Nanobody design against a bacterial DUF559 domain-containing protein

Target, a DUF559 domain-containing protein: MIEGELAYPDLSWPELRVGLEYNGEIHLLDRRTYGTEMNRIRTFQDHGWDLNILVLDDLEDPALRWKWIQWLAEKLNRRSQRAG

Starting nanobody, numbered sequentially rather than by an antibody scheme: QVQLVESGGGLVQAGGSLRLSCTASGYTISNSINAWYRQAPGKERELVAAIFNTGGTHYADSVKGRFTISRDNTKNTVSLQMDSLKPEDTAVYYCNAVVWGDSGDPLEDFWGQGTQVTVSS

Backbone model:
Amino acid sequence: MIEGELAYPDLSWPELRVGLEYNGEIHLLDRRTYGTEMNRIRTFQDHGWDLNILVLDDLEDPALRWKWIQWLAEKLNRRSQRAG
Amino acid sequence: QVQLVESGGGLVQAGGSLRLSCTASGYTISNSINAWYRQAPGKERELVAAIFNTGGTHYADSVKGRFTISRDNTKNTVSLQMDSLKPEDTAVYYCNAVVWGDSGDPLEDFWGQGTQVTVSS
């Protein structure tokens, strides 16, 4: 579990450590802001999170939409079954 | 028997406003990603706005400052307030929900039938 200054991902299941983060313009961030966001993502991963970062094409391209939807379904099922 | 039903489309003069609504039936939208897409004749479908269960939002550059997406979990409704409409906003608007169940139901991807918005100059 991550607490303190770090905000949970946009969509998150903290008990399962699964999350989705939307950042459609991450490639347009200046160098410092990009580095801060990458460090935040890395921190969640270091604490055992399965985290996926979505960009605009992930919401618009049907093939890319399908991939993260299936990714999420697999993660929620796997983590939930292990907890049970 | 899950359905998304759009309403609120129609013909409006440039500079006018419309409010689209998308009501979910057959499930609760509390754990969902909700979005509006649009498709103009001869063009690819494009994302207009999205809202996540945390309240975070995203807007296409072409509609920022003019459109507002919102969600009312009590009414199982997602809305798109469209202000300062332009002829370029003319399209069929589709609501979308990517939903996961409260009791471990599978992740599902639902689409509405679409509602026409026509903005005359």

Every structure and every effect on binding described here is a computed prediction, not a measurement.

Round 1. G104P and L107I modify the binder's CDR3, and its predicted affinity holds steady. The starting design has no reliable docked position. In the variant, I107 rests against target I69, L72 and A73, while P104 makes no lasting contact. Reaching this hydrophobic patch brings no clear gain, so the start remains the current lead.

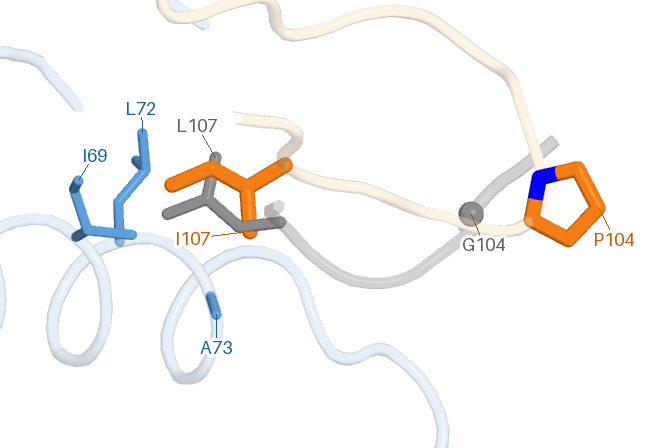
L107I and G104P with target I69, L72 and A73; close-ups show old side chains in gray, new ones in orange and target residues in blue. The close-ups each come from a single predicted structure, whose polar contacts are dashed; the text goes by what most predictions agree on, which may be fewer bonds.

Round 2. With V98I and G104L in CDR3, the binder is expected to bind about the same. Both swaps add hydrophobic bulk, but the model still cannot place the binder reliably. Neither is kept.

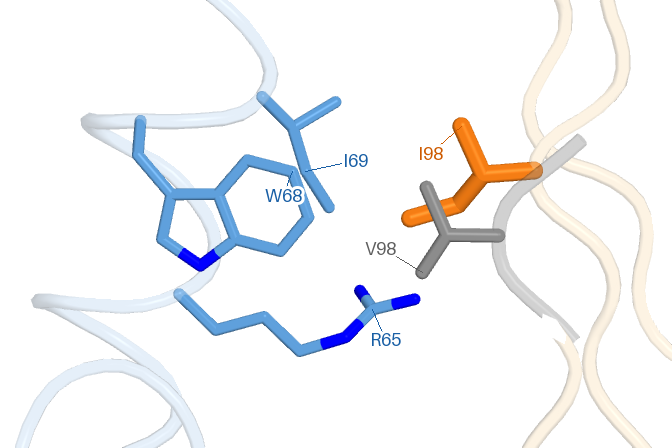
V98I with target R65, W68 and I69.

Round 3. Once F52W and N53K are made in CDR2, the predicted grip is about as tight as the current lead's. A larger ring and a positive charge leave the docking unresolved, and both swaps are dropped.

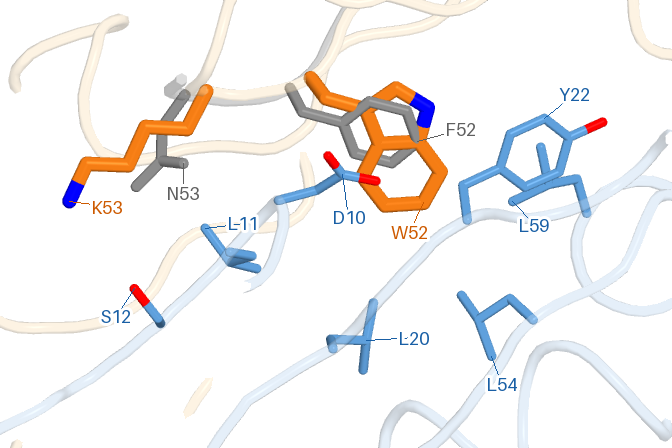
F52W and N53K with target residues including D10, L11 and Y22.

Round 4. As for T54I in CDR2 and D109E in CDR3, the binder ends up with weaker predicted binding. One swap removes a hydroxyl and the other lengthens an acidic side chain. Neither design docks convincingly, so contacts cannot explain the drop. The current lead stands.

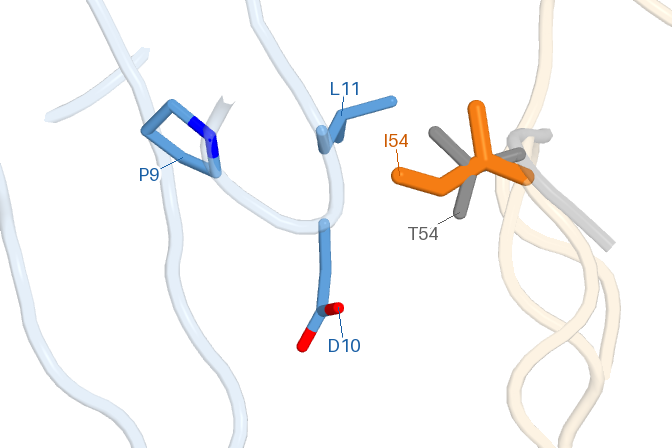
T54I with target P9, D10 and L11.

Round 5. For N53P and H58T in CDR2, the prediction is a gain of affinity. A defined binding mode appears: binder P53 lies against target L11, and binder T58 both touches and hydrogen-bonds to target Y22. Proline offers a nonpolar ring and may stiffen the loop, while threonine combines a hydroxyl with a methyl, suiting tyrosine's mixed character. Their separate shares are unknown. This design becomes the current lead.

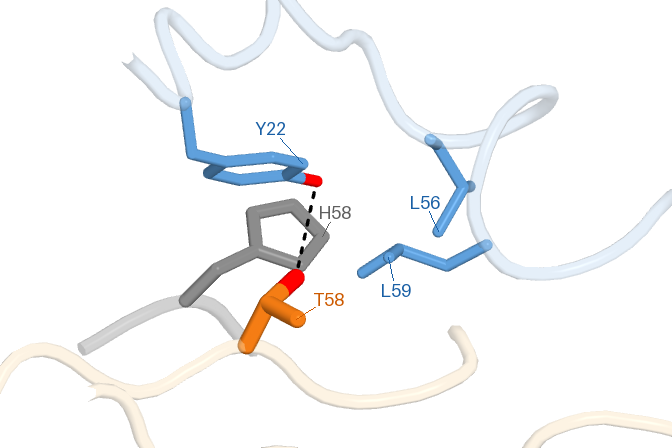
H58T with target Y22, L56 and L59.

Round 6. Taken together, N34T in CDR1 and G56N in CDR2 appear to disfavor binding in the model. Neither original residue holds a persistent target contact, yet the variant no longer docks reliably. An effect on loop shape is possible, but the contacts offer no explanation. The pair is discarded.

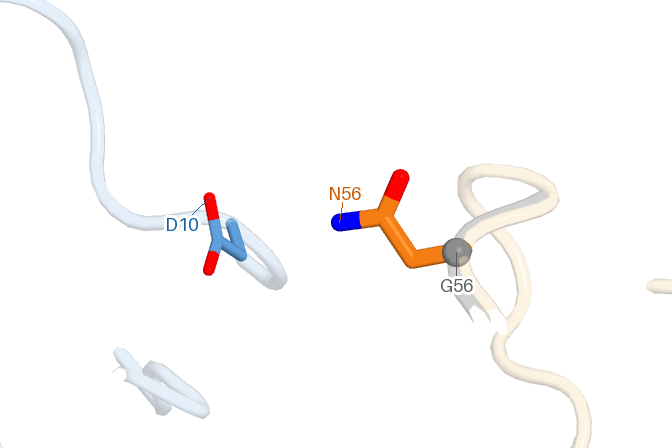
G56N with target D10, the variant laid onto the earlier design's pose.

Round 7. T58S in CDR2 and V98T in CDR3 alter the binder, and predicted affinity falls steeply. In the current lead, T58 engages target Y22 and V98 sits against target W68 and I69. The variant has no dependable placement. Serine lacks threonine's methyl, and T98 brings a hydroxyl to a hydrophobic patch, so either could weaken packing. Both are rejected.

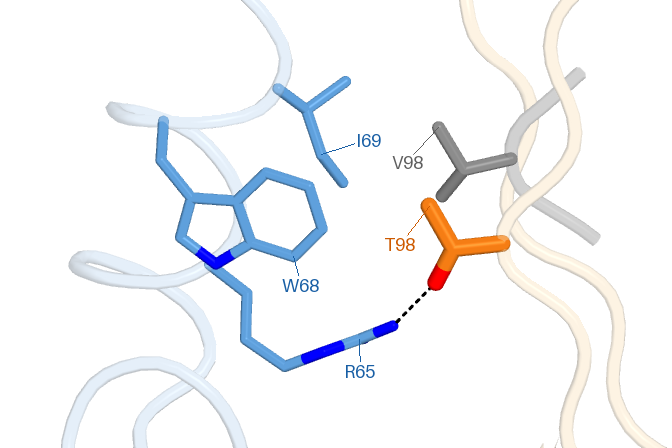
V98T with target R65, W68 and I69.

Round 8. With T54Y in CDR2 and V98I in CDR3, the binder is expected to bind worse. Binder T54 only grazes target D10, while V98 meets target W68 and I69. Both replacements are larger, and the docking becomes uncertain, perhaps through crowding at either site. The current lead is unchanged.

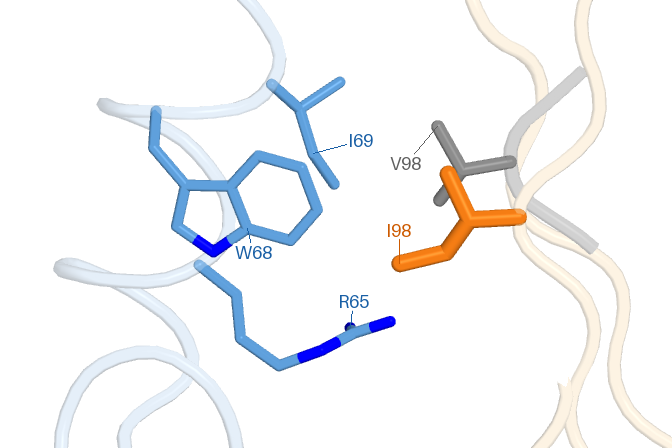
V98I with target R65, W68 and I69.

Round 9. Once P53L in CDR2 and D109N in CDR3 are made, the predicted grip is far looser than the current lead's. Binder P53 lies against target L11, and binder D109 forms a salt bridge with target R65. The swaps remove proline's backbone constraint and aspartate's charge, and either loss could explain why the variant has no settled position. Neither is kept.

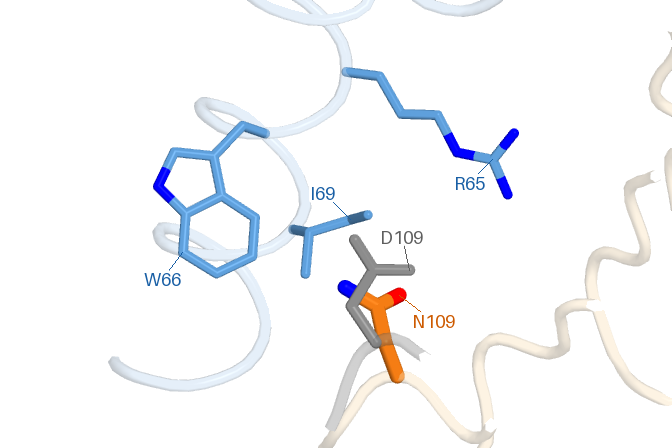
D109N with target R65, W66 and I69.

Round 10. As for P53L with D109W, the binder ends up with much weaker predicted binding. Tryptophan cannot replace the salt bridge to target R65, and the docking is again unresolved. Because P53L is present too, the cost of changing binder position 109 is not isolated. The current lead stays.

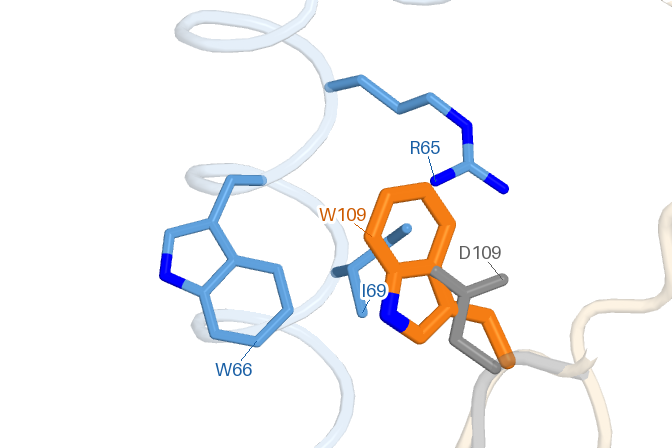
D109W with target R65, W66 and I69, the variant laid onto the earlier design's pose.

Round 11. For S103A and D109G in CDR3, the prediction is a large loss of affinity. Binder S103 merely brushes target S80, whereas D109 pairs with target R65. The variant cannot be placed reliably even with P53 intact. Loss of the negative charge is common to these three rounds and is the likeliest cause, though never tested alone. The swaps are dropped.

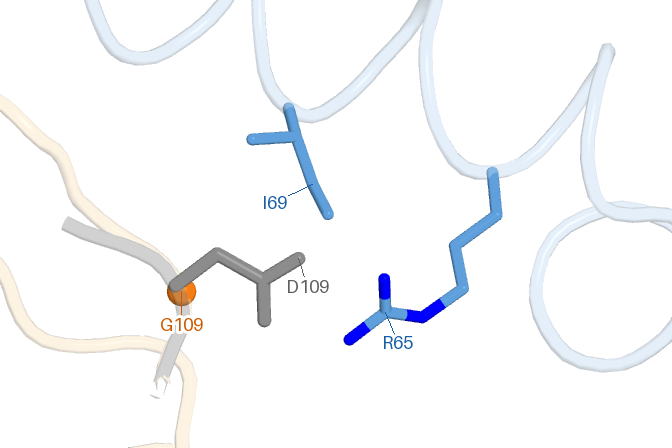
D109G with target R65 and I69, the variant laid onto the earlier design's pose.

Round 12. Together, I33L in CDR1 and G56N in CDR2 appear to favor binding in the model. Binder L33 keeps the contact I33 makes with target W68 but gives up target L11. Where glycine has no lasting contact, binder N56 lies against target D10 and hydrogen-bonds to it and to the backbone of target Y22, a natural role for an amide. Binder F52 now touches target D10, binder T54 hydrogen-bonds to it, and binder N31 bonds to the backbone of target S12. G56N is also part of the weaker round 6 variant, so its partner swap seems to matter. This design becomes the current lead.

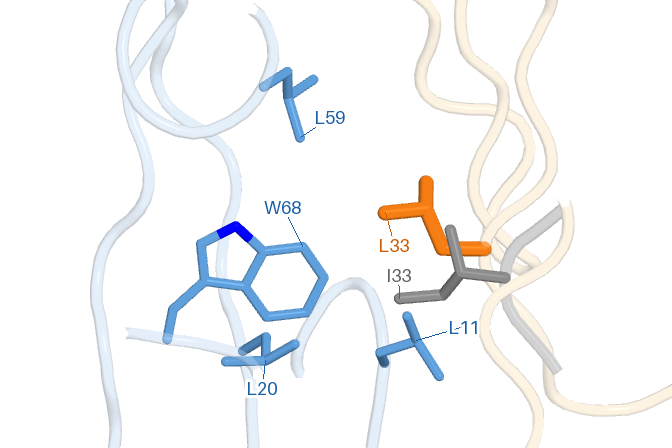
I33L with target L11, L20, L59 and W68.

Round 13. P53K in CDR2 and W100Y in CDR3 modify the binder, and predicted affinity holds steady. Binder K53 retains the contact with target L11, so proline seems not to be essential, and Y100 meets target W13 and L76 as tryptophan does. Binder K53 and T54 gain backbone hydrogen bonds with the backbone of target D10, while binder N31 loses its bond to target S12. These changes may offset each other. The current lead stands.

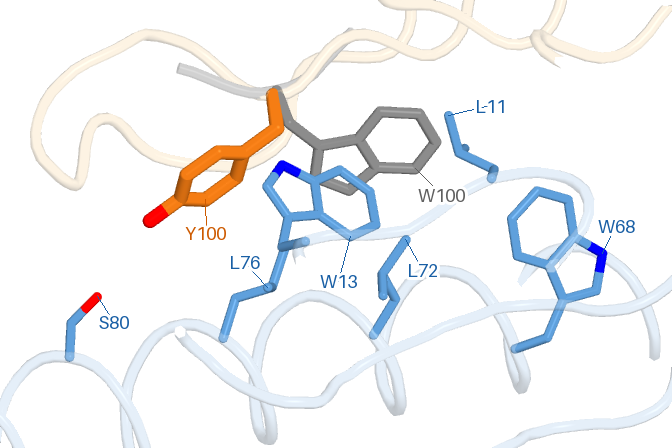
W100Y with target residues including W13, L72 and L76.

Round 14. With I29V in CDR1 and W100T in CDR3, the binder is expected to bind better. Binder position 29 makes no persistent contact either way. Binder T100 gives up target L76 but still touches target W13 and adds a hydrogen bond to it. Binder L107 now reaches both W13 and L76, suggesting that removing the bulky ring makes room for it, though I29V may contribute indirectly. Both swaps enter the current lead.

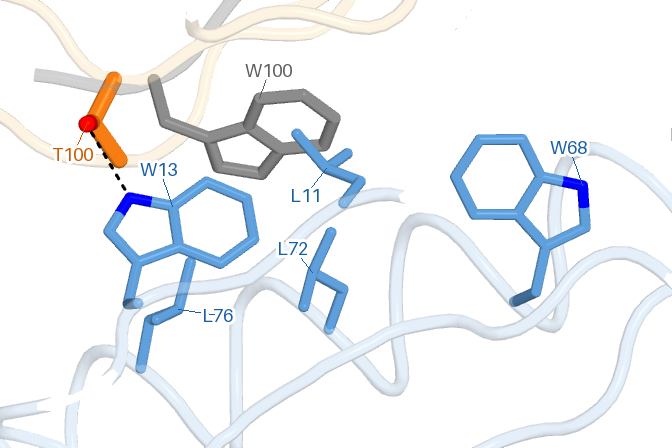
W100T with target residues including W13, L72 and L76.

Round 15. Once T58L in CDR2 and L107I in CDR3 are made, the predicted grip is looser than the current lead's. Binder I107 keeps leucine's contacts with target W13, L72, A73 and L76. Binder L58 still touches target Y22 but cannot hydrogen-bond to it, and binder N56 loses its bond to that residue's backbone. The lost polar contacts are the likelier cause. Neither swap is kept.

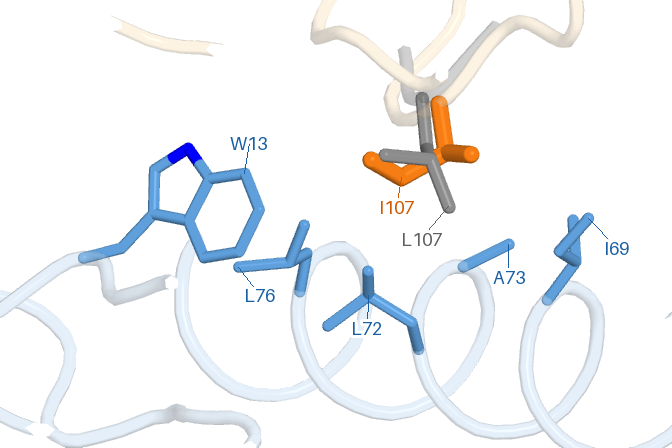
L107I with target W13, I69, L72, A73 and L76.

Round 16. As for S32T in CDR1 and N96P in CDR3, the binder ends up with weaker predicted binding. Binder position 32 only grazes target L11 either way. Binder P96 lacks asparagine's hydrogen bond to target R65 and hardly reaches it. Binder V98 shifts from target W68 to I69, and binder L107 loses target W13 and L76, suggesting that proline distorts the base of the loop. The pair is discarded.

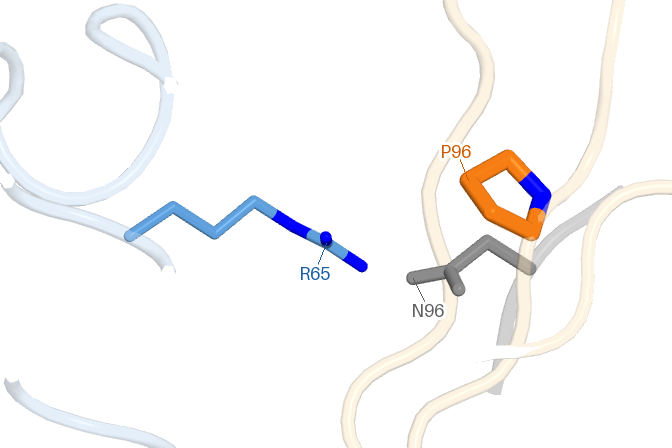
N96P with target R65.

The best design comes from round 14 and carries I29V, I33L, N53P, G56N, H58T and W100T. It is predicted to bind far better than the start, with moderate confidence in its interface.

Final nanobody: QVQLVESGGGLVQAGGSLRLSCTASGYTVSNSLNAWYRQAPGKERELVAAIFPTGNTTYADSVKGRFTISRDNTKNTVSLQMDSLKPEDTAVYYCNAVVTGDSGDPLEDFWGQGTQVTVSS

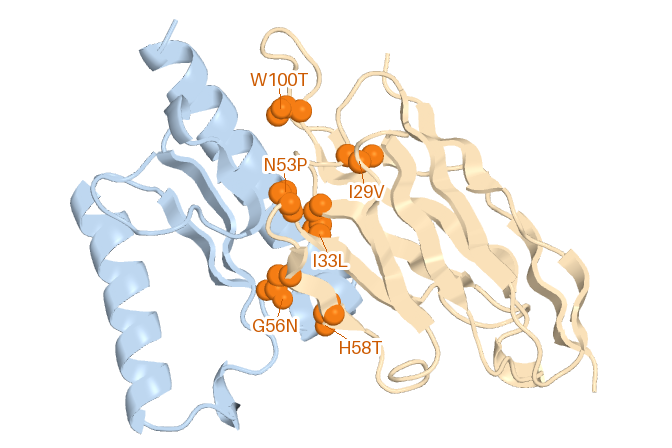
The final complex, with the target pale blue, the binder pale orange and side chains that differ from the start as orange spheres.

The predictions favor compact hydrogen-bonding side chains at binder T54, N56 and T58, facing target D10 and Y22, supported by F52 and by P53 against target L11. On the target's hydrophobic surface, they favor aliphatic binder residues: L33 and V98 against W68, and L107 against W13, L72, A73 and L76, with a small T100 bonding to W13. Target R65 appears to want the negative charge of binder D109 and hydrogen bonds from binder N96 and Y37. In the untested framework contacts, binder Y37 also bonds to the backbone of target L59, binder L47 meets target L59 and E60, and binder K64 pairs with target E25.

Since every swap is made in a pair, the cautions are inferences. The predictions argue against removing the charge at binder position 109, replacing T58 with serine or leucine, putting proline at 96 or a polar group at 98, and adding hydrophobic bulk at 54.